# Side-chain swaps in a nanobody against nicotinamide-nucleotide amidase

The target is nicotinamide-nucleotide amidase from Bacteroidota.

Target sequence: MPSILVTKSSKHLVANRLTIAFAESATAGRAAAEYSMVEDSGKLLKGGLVCYDACLKETILGVPTEMIKKYTPESAEVTKELAHRLKSLIDADVQVAITGLTSSGGSETLQKPVGTMFIHLVTKDKSIGIKEIFKGSPEEIVMQTIDQVAQLLLTYV

Starting nanobody, numbered sequentially along the chain: EVQLLESGGGEVQPGGSLRLSCAASGFTIDDYAMSWYRQAPGKQREWVSTIFVDGDTKYAESVKGRFTISRDNAKNTLYLQMSSLRAEDTAVYYCAKSKYRLYESTDESLIDYWGQGTLVTVKP

Modelled complex:
Amino acid sequence: MPSILVTKSSKHLVANRLTIAFAESATAGRAAAEYSMVEDSGKLLKGGLVCYDACLKETILGVPTEMIKKYTPESAEVTKELAHRLKSLIDADVQVAITGLTSSGGSETLQKPVGTMFIHLVTKDKSIGIKEIFKGSPEEIVMQTIDQVAQLLLTYV
Amino acid sequence: EVQLLESGGGEVQPGGSLRLSCAASGFTIDDYAMSWYRQAPGKQREWVSTIFVDGDTKYAESVKGRFTISRDNAKNTLYLQMSSLRAEDTAVYYCAKSKYRLYESTDESLIDYWGQGTLVTVKP
């Protein structure tokens, strides 16, 4: 069942006649799935792209190869690019991109440990990018990320 | 308890320089975006500069090239180096902490804590 924050943010979007789309790497479609289970989801959710493998960010959304090489697929810079480019694929009022590290074996460093998540939210008026470091299992990291998206939607959209 | 304490304001001649400091307590300064704002008498508060969590900086067009934002993580202190000061720079300057670990956005609604302010007066 969707969280309290997902439910509240979805009602906020519906009340304001706003639609949302997701570009998801580490959350692997779970953000779109949670928003698909709310009342009136058909009025708000346009869809999303699961760009889990790094090459999909380039081949589907056109993120420059050199950007992915320079910053890694899990970065503020790539996440920002995903959010801006998603508009060309899915015409929604709010574009949300998520990358990050839910488990080991990726691009983690001392400054980017497992649990690091990048969220970028774009509307006609706003471009908000945040970095968070969440604790827990991979699913707990994913669900905290989705709640952070919900909180941003409630506060700034 | 989060506290932001500005210092370094004062009177200066046109073309002069000042360095503002903001001593932070209750949080680690490089964990959040930190900003300077200013408010001239009778005017709305306006954004001056931000240093983001990744170290990137942004400046209002009116101060670009003249002001430099920086931080000293060991002293938990934010700075604003002001040079080539003009009469229109006269204002109370505020230190501000973002609510989130921002790497983009200068929207004032993202600020959760403000300092008391320090007055900068540029004599005509």
């Amino acid at each position: 069942m969707p969280s309290i924050l997902v439910t509240k943010s979805s009602k906020h979007l519906v009340a304001n006649r706003l639609t949302i789309a997701f570009a998801e790497s580490a959350t692997a479609g779970r953000a779109a799935a949670e928003y698909s289970m709310v009342e009136d989801s058909g009025k708000l959710l346009k869809g999303g792209l699961v760009c889990y493998d790094a090459c999909l960010k380039e081949t589907i959304l056109g993120v420059p190869t050199e950007m992915i090489k320079k910053y890694t697929p899990e970065s503020a810079e790539v996440t920002k690019e995903l959010a801006h480019r998603l508009k060309s694929l899915i015409d929604a009022d709010v574009q949300v991109a998520i990358t990050g590290l839910t488990s080991s074996g990726g691009s983690e460093t001392l400054q980017k440990p497992v649990g690091t998540m990048f969220i970028h939210l774009v509307t006609k008026d706003k471009s908000i990018g945040i970095k968070e470091i969440f604790k827990g299992s991979p699913e707990e990291i994913v669900m905290q990320t989705i709640d952070q998206v919900a909180q941003l939607l409630l506060t700034y959209v | 308890e989060v506290q932001l304490l500005e210092s370094g304001g004062g009177e200066v001649q046109p073309g002069g320089s000042l360095r503002l400091s903001c001593a932070a307590s209750g949080f680690t300064i490089d964990d959040y975006a930190m900003s300077w704002y200013r408010q001239a008498p009778g005017k709305q508060r306006e954004w001056v500069s931000t240093i983001f969590v990744d170290g990137d900086t942004k400046y209002a067009e009116s101060v670009k090239g003249r002001f430099t934002i920086s931080r000293d993580n060991a002293k938990n202190t934010l700075y604003l180096q002001m040079s080539s000061l003009r009469a229109e720079d006269t204002a109370v300057y505020y230190c501000a902490k973002s609510k989130y670990r921002l790497y983009e956005s200068t929207d004032e609604s993202l600020i959760d804590y403000w300092g008391q302010g320090t007055l900068v007066t540029v004599k005509p």

All structures and binding outcomes here are computed predictions, not laboratory measurements.

## CDR3 along the target's strand and helix

What is the net effect on predicted binding when Y100T+S105H+L110I is made in the parent, the best design so far and at this point the starting nanobody? A large loss. In the parent's CDR3 loop, Y100 lies against target I130, Q148, L152 and Y156, while S105 meets target I128 and L110 meets target Y156. Threonine probably cannot cover as much surface as the tyrosine ring, but the variant has no reliable modelled position, and any of the swaps could contribute.

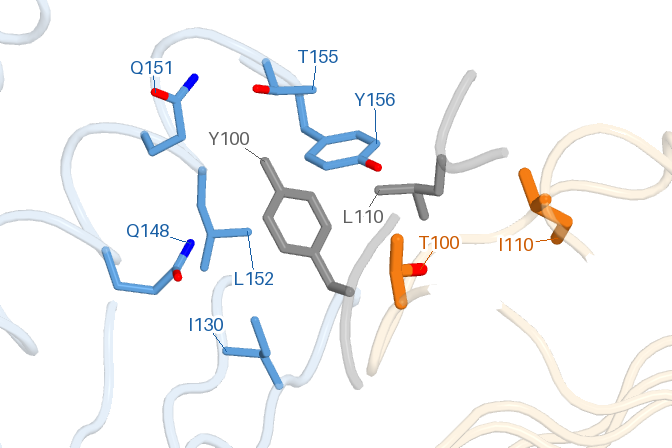
Y100T and L110I near target I130, Q148, L152 and Y156, with old side chains gray, new ones orange and target residues blue. Only one of the repeated predictions is pictured each time, with dashes for its possible hydrogen bonds; some don't hold up in repeat predictions, and the text doesn't count them.

Would the E104D+L110Y variant bind more weakly than the parent, or more strongly? More weakly, the prediction says. Binder E104 forms a salt bridge with target K80, rests against H120 and hydrogen-bonds to S127 and the G129 backbone. The shorter aspartate keeps only its hold on K80. Binder Y110 adds a contact with target I128, apparently too little to compensate.

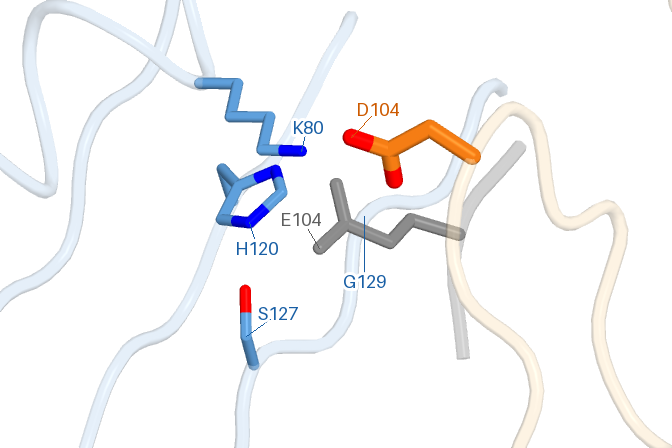
E104D beside target K80, H120, S127 and G129.

Does predicted binding rise after K99F+Y100F+D107Q? No, it falls sharply, and the variant cannot be placed with confidence. Binder K99 only grazes target Y156 in the parent, whereas D107 forms a salt bridge with target K126. Glutamine gives up that charge pairing, and phenylalanine at 100 keeps the ring without its hydroxyl. Either loss, or the new ring at 99, may matter.

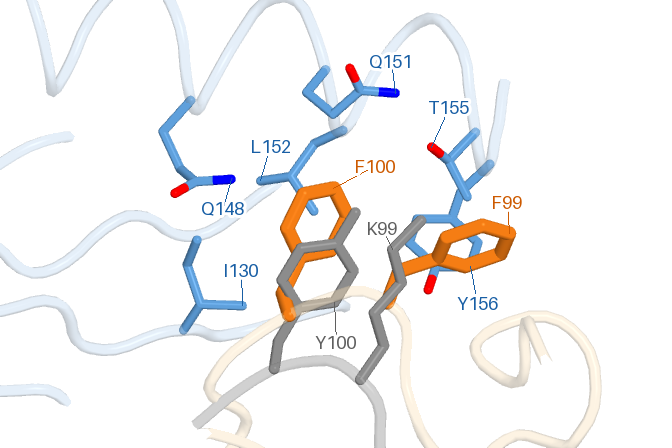
Y100F and K99F near target I130, Q148, L152 and Y156.

## The strand edge and the surrounding loops

Is any binding penalty expected from G55D+R101Q? Yes, a heavy one. Binder R101 pairs its backbone with target K131 and its positive charge with target E132, while G55 makes no lasting contact. Glutamine cannot form that salt bridge, and replacing a flexible glycine might strain CDR2. The modelled complex is too uncertain to separate these explanations.

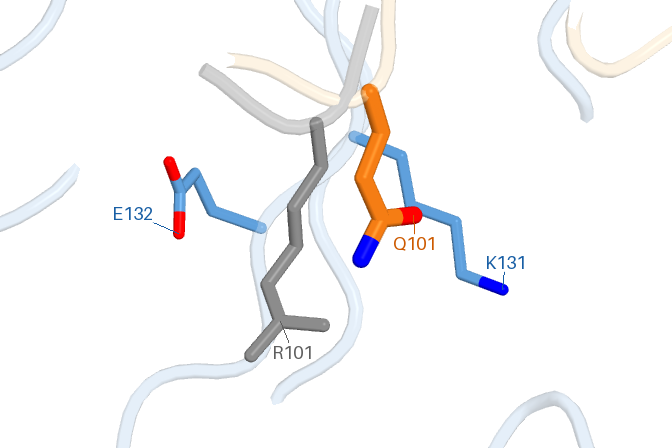
R101Q beside target K131 and E132.

What net effect does R101Q+E104D have on modelled binding? A large loss, with no dependable placement on the target. Both binder positions make backbone hydrogen bonds to the same target strand, 101 with K131 and 104 with G129. Such bonds need no particular side chain, but removing one charge and shortening the reach of another may unsettle the loop in this parent.

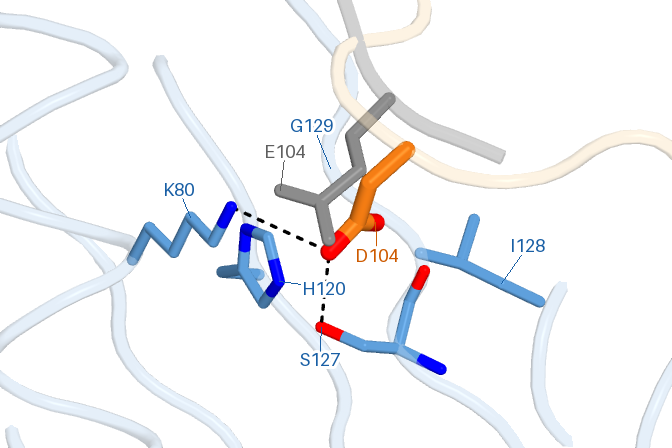
E104D among target K80, H120, S127, I128 and G129.

Would A33S+F52Y+T106D weaken binding or strengthen it? It is predicted to weaken it. These binder positions lie in CDR1, CDR2 and CDR3, and each becomes more polar. None touches the target consistently in the parent, and the variant's placement is uncertain, so the contacts do not explain the result.

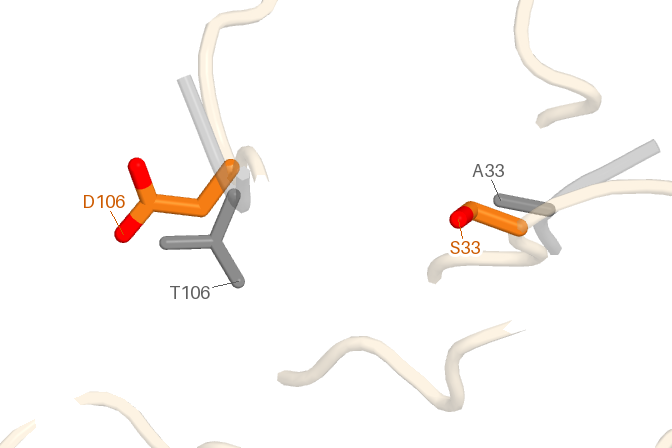
T106D and A33S, with no target residue close enough to be drawn.

## The middle of CDR3

Does computed binding go up with R101D+E104H? No, it drops steeply. The parent sets positive R101 against target E132 and negative E104 against target K80. Aspartate would bring a like charge toward E132, and histidine offers K80 no negative partner. Spoiled charge matching is a plausible cause, though no trustworthy complex emerges to show it.

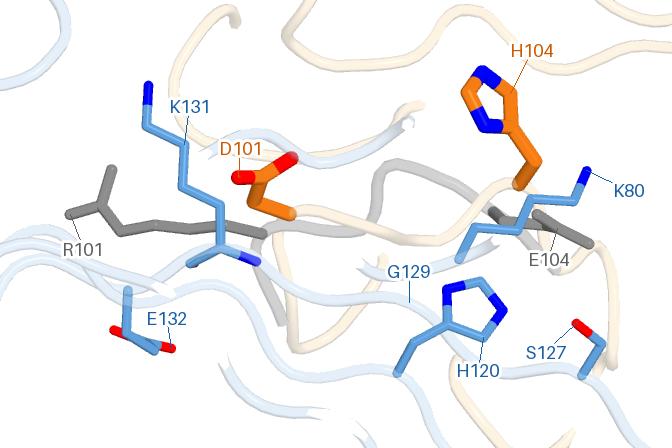
E104H and R101D laid onto the parent's pose, near target K80, H120, K131 and E132.

Does Y103H+E104S+D107G carry a binding penalty? Yes, a severe one is predicted, and the fit becomes uncertain. Binder Y103 nestles among target A76, H120, G129 and I130, hydrogen-bonding to H120 and to the backbones of I119 and G129. Histidine probably falls short of filling that site. The other swaps remove the acidic partners of target K80 and K126.

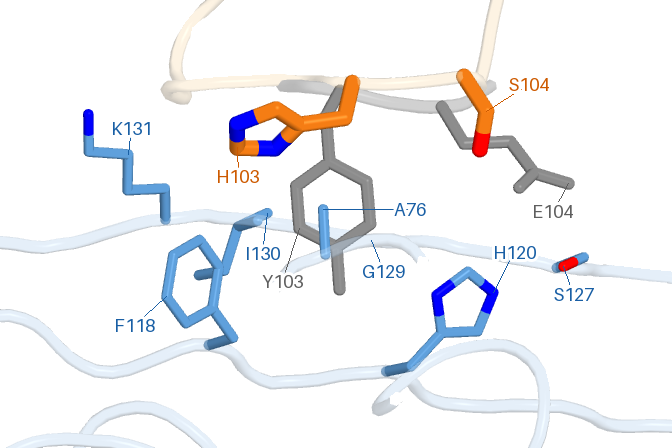
Y103H and E104S overlaid on the parent's pose, with target A76, F118, H120, S127 and G129.

On balance, what does R101F+L102V+D107E do to predicted binding? It lowers it greatly. Phenylalanine cannot replace the salt bridge from binder R101 to target E132. Binder L102 only brushes target I128, G129 and I130, and glutamate at 107 keeps the charge that suits target K126, on a longer arm. With no reliable structure for the variant, the cost cannot be assigned to one swap.

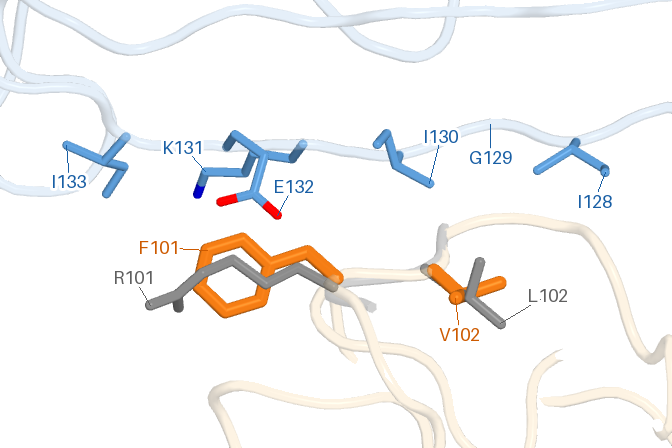
R101F and L102V laid onto the parent's pose, along target I128 to I133.

## CDR3's flank and the neighbouring loops

Would the E104D+L110F variant hold the target more loosely or more tightly? More loosely, by prediction. Binder D104 keeps the salt bridge to target K80 and hydrogen-bonds to H120 and S127, but loses its close packing and the backbone bond to G129. Binder F110 reaches target I128 as well as Y156, while S105 loses its contact with I128. The loop seems to sit less snugly along the strand.

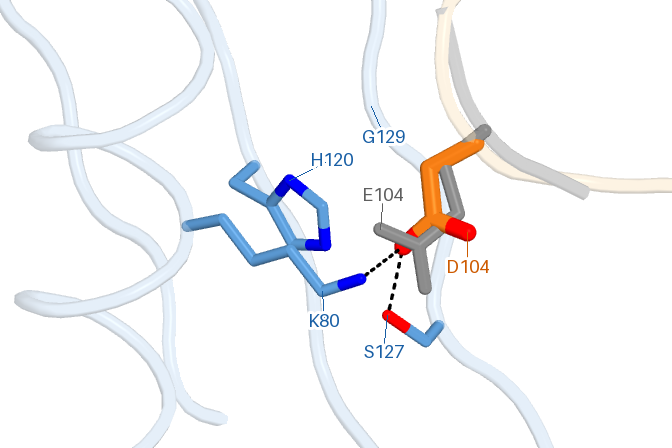
E104D with target K80, H120, S127 and G129.

Is binding expected to rise after I29V+D54F+L110F? No, it falls a long way, and no convincing complex is modelled. Binder D54 sits unfavorably near target E77, another acid, while L110 touches target Y156 and I29 has no stable contact. Phenylalanine at 54 removes the repulsion but offers E77 no polar partner. That mismatch, or the added bulk at 110, could contribute.

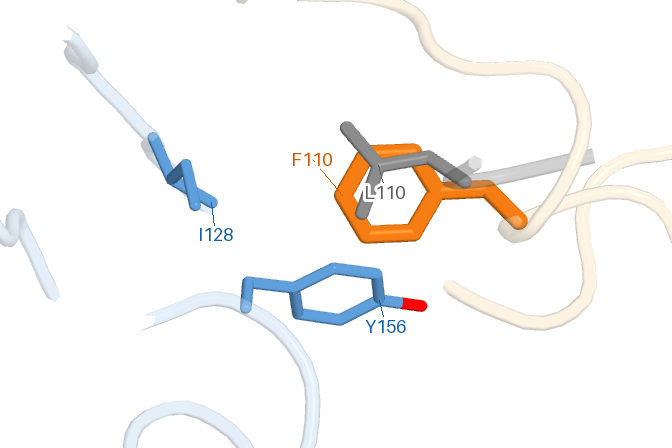
L110F beside target I128 and Y156.

Is there a predicted cost to L102G+D107T+S109G? Yes, a large one, and the binder's position becomes unclear. Threonine lacks the charge that binder D107 presents to target K126, and glycine removes the side chain that S109 rests against target Y156. Glycines at 102 and 109 may also make CDR3 too flexible to hold its shape.

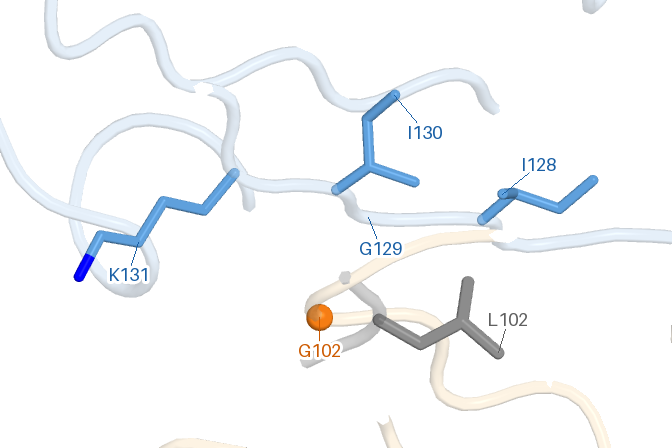
L102G overlaid on the parent's pose, beside target I128 to K131.

## Binder position 101 and the tyrosines around it

How does modelled binding change overall with R101D+S105L+S109I? It suffers a large loss. Binder position 101 again turns negative near target E132. The small serines that touch target I128 and Y156 become bulky hydrophobic residues, which could suit those partners chemically yet crowd the loop. The variant's geometry is too doubtful to confirm either effect.

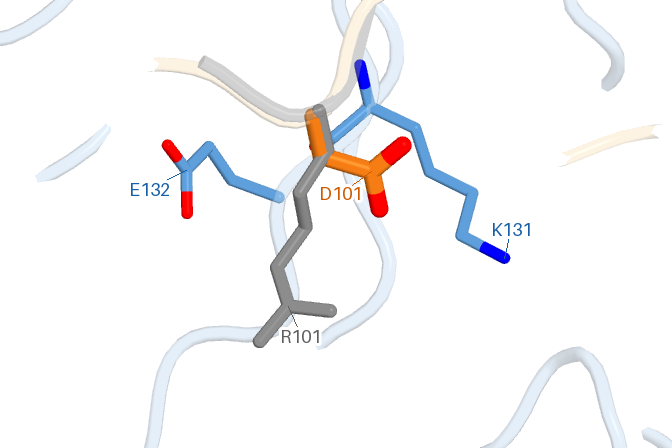
R101D near target K131 and E132.

Would R101W+Y103D bind more weakly or more strongly than the parent? Far more weakly, according to the prediction, which finds no settled arrangement. Tryptophan has no charge to offer target E132. Aspartate removes the ring lying between target A76, H120 and I130 and would put a charge in its place, probably a poor exchange.

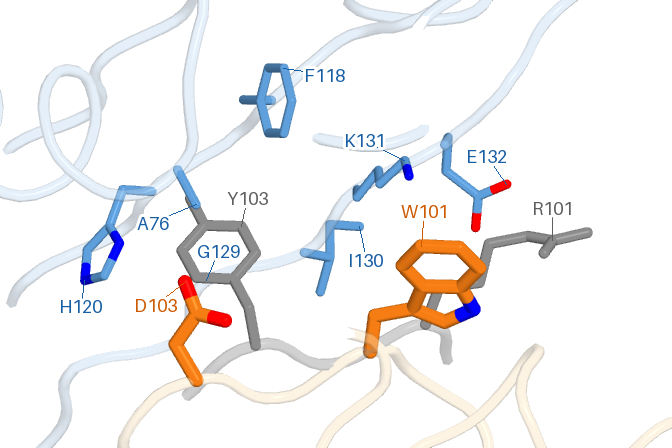
Y103D and R101W laid onto the parent's pose, near target A76, H120, I130, K131 and E132.

Does R101Y+Y103F raise predicted binding? No, it lowers it sharply, leaving the placement in doubt. Phenylalanine preserves the ring of binder Y103 but lacks the hydroxyl, its means of hydrogen-bonding to target H120 and the I119 backbone. The ring alone may be insufficient, although the simultaneous loss of binder R101 prevents a firm conclusion.

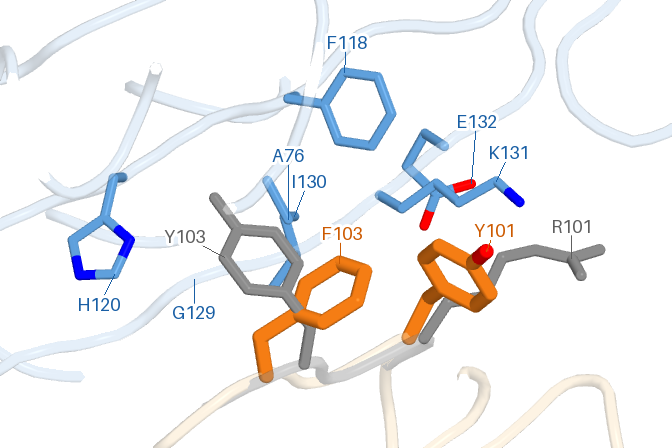
Y103F and R101Y overlaid on the parent's pose, with target A76, F118, H120, K131 and E132.

Is there any binding penalty from Y100W+Y103V? Yes, the computed penalty is large, and the complex is poorly defined. Tryptophan may be too broad for the spot that binder Y100 occupies by target I130, L152 and Y156. Valine has neither the reach nor the hydroxyl that binder Y103 uses at target H120. None of the swaps so far is carried forward.

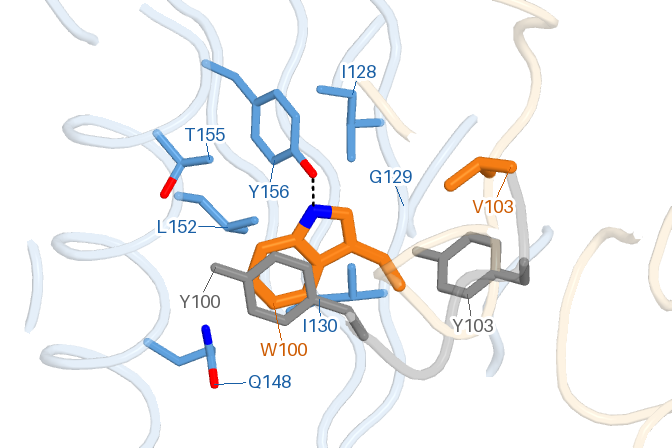
Y100W and Y103V near target G129, I130, L152 and Y156.

## CDR2 alongside CDR3

What is the net effect of D54N+E104D on predicted binding? A large gain, and this variant becomes the parent. Binder D54 holds a negative charge close to target E77, whereas the similarly sized, neutral N54 hydrogen-bonds to it. Binder D104 here keeps the glutamate's contacts with target K80, H120, S127 and G129 and adds a hydrogen bond to H120. Binder Y103 also gains contact with target F118.

Turning repulsion into a hydrogen bond is a likely contributor, especially as E104D also appears in losing variants. Neither swap is tested alone, however, so the gain belongs to the pair.

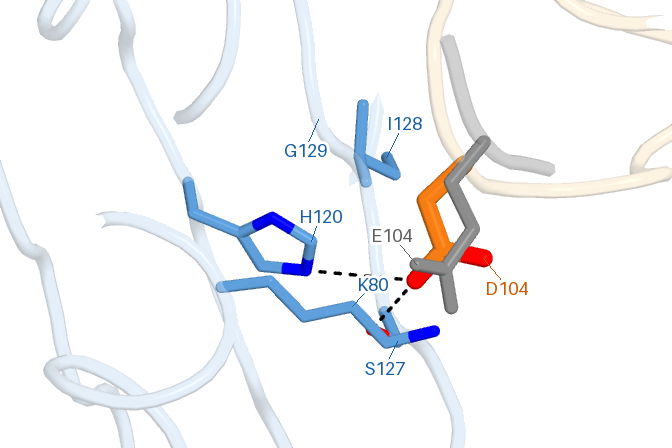
E104D next to target K80, H120, S127, I128 and G129.

Would adding A33G+V53I+R101Q make binding weaker or stronger than in this new parent? Stronger, by prediction, and these swaps are kept too. Binder V53 has no consistent contact, but the longer I53 leans on target K131, presumably along the hydrocarbon part of the lysine. Binder position 33 makes no lasting contact before or after.

Binder Q101 retains both the backbone bond and the packing with target K131. In this parent, R101 already lacks its salt bridge to target E132, which may explain why glutamine is tolerated here despite appearing in earlier losing variants. The share of each swap in the gain is unknown.

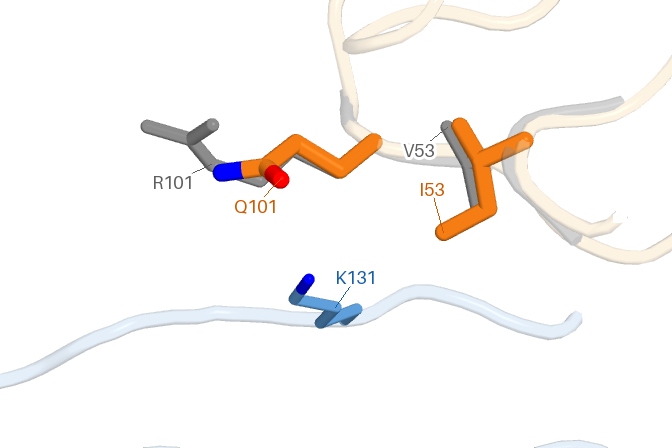
R101Q and V53I beside target K131.

## The whole interface

The best design carries A33G+V53I+D54N+R101Q+E104D and is predicted to bind far better than the starting nanobody, with a confidently modelled interface.

Final sequence: EVQLLESGGGEVQPGGSLRLSCAASGFTIDDYGMSWYRQAPGKQREWVSTIFINGDTKYAESVKGRFTISRDNAKNTLYLQMSSLRAEDTAVYYCAKSKYQLYDSTDESLIDYWGQGTLVTVKP

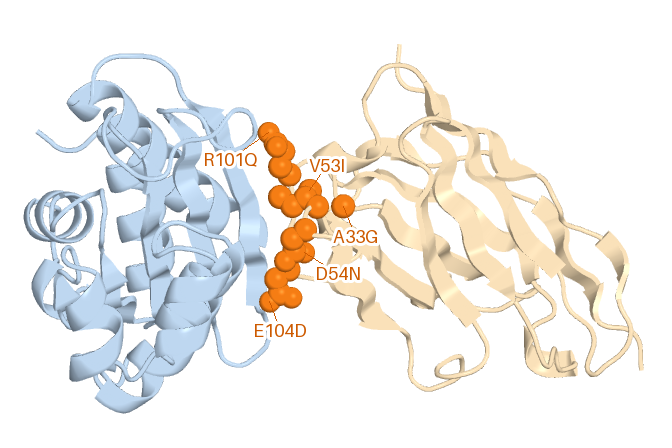
The final complex, with the target pale blue, the binder pale orange and side chains that differ from the start as orange spheres.

What does this target want from a binder? The predictions favor a CDR3 that runs along the target's strand, with the backbones of binder 101, 103, 104 and 105 bonded to target K131, G129 and S127. They favor tyrosine at binder 100, covering target I130, L152 and Y156, and at 103, where the ring meets target A76, F118 and H120 and the hydroxyl can hydrogen-bond. Acids at binder 104 and 107 match target K80 and K126, while glutamine serves at 101 in the final setting.

Around this core, the favored design keeps binder S105, S109 and L110 against target I128 and Y156. In CDR2, it places a hydrophobic isoleucine at 53 against target K131 and a neutral hydrogen-bonding asparagine at 54 beside target E77. Binder K58 lies near the like-charged target K80, a pairing that no variant tests.

The predictions disfavor variants that replace either tyrosine, remove the acid at 104 or 107, put an acid or an aromatic ring at 101, add a ring at 110, or introduce glycines into CDR3. Because every variant combines swaps, these preferences are better supported as a pattern than as rules for single positions.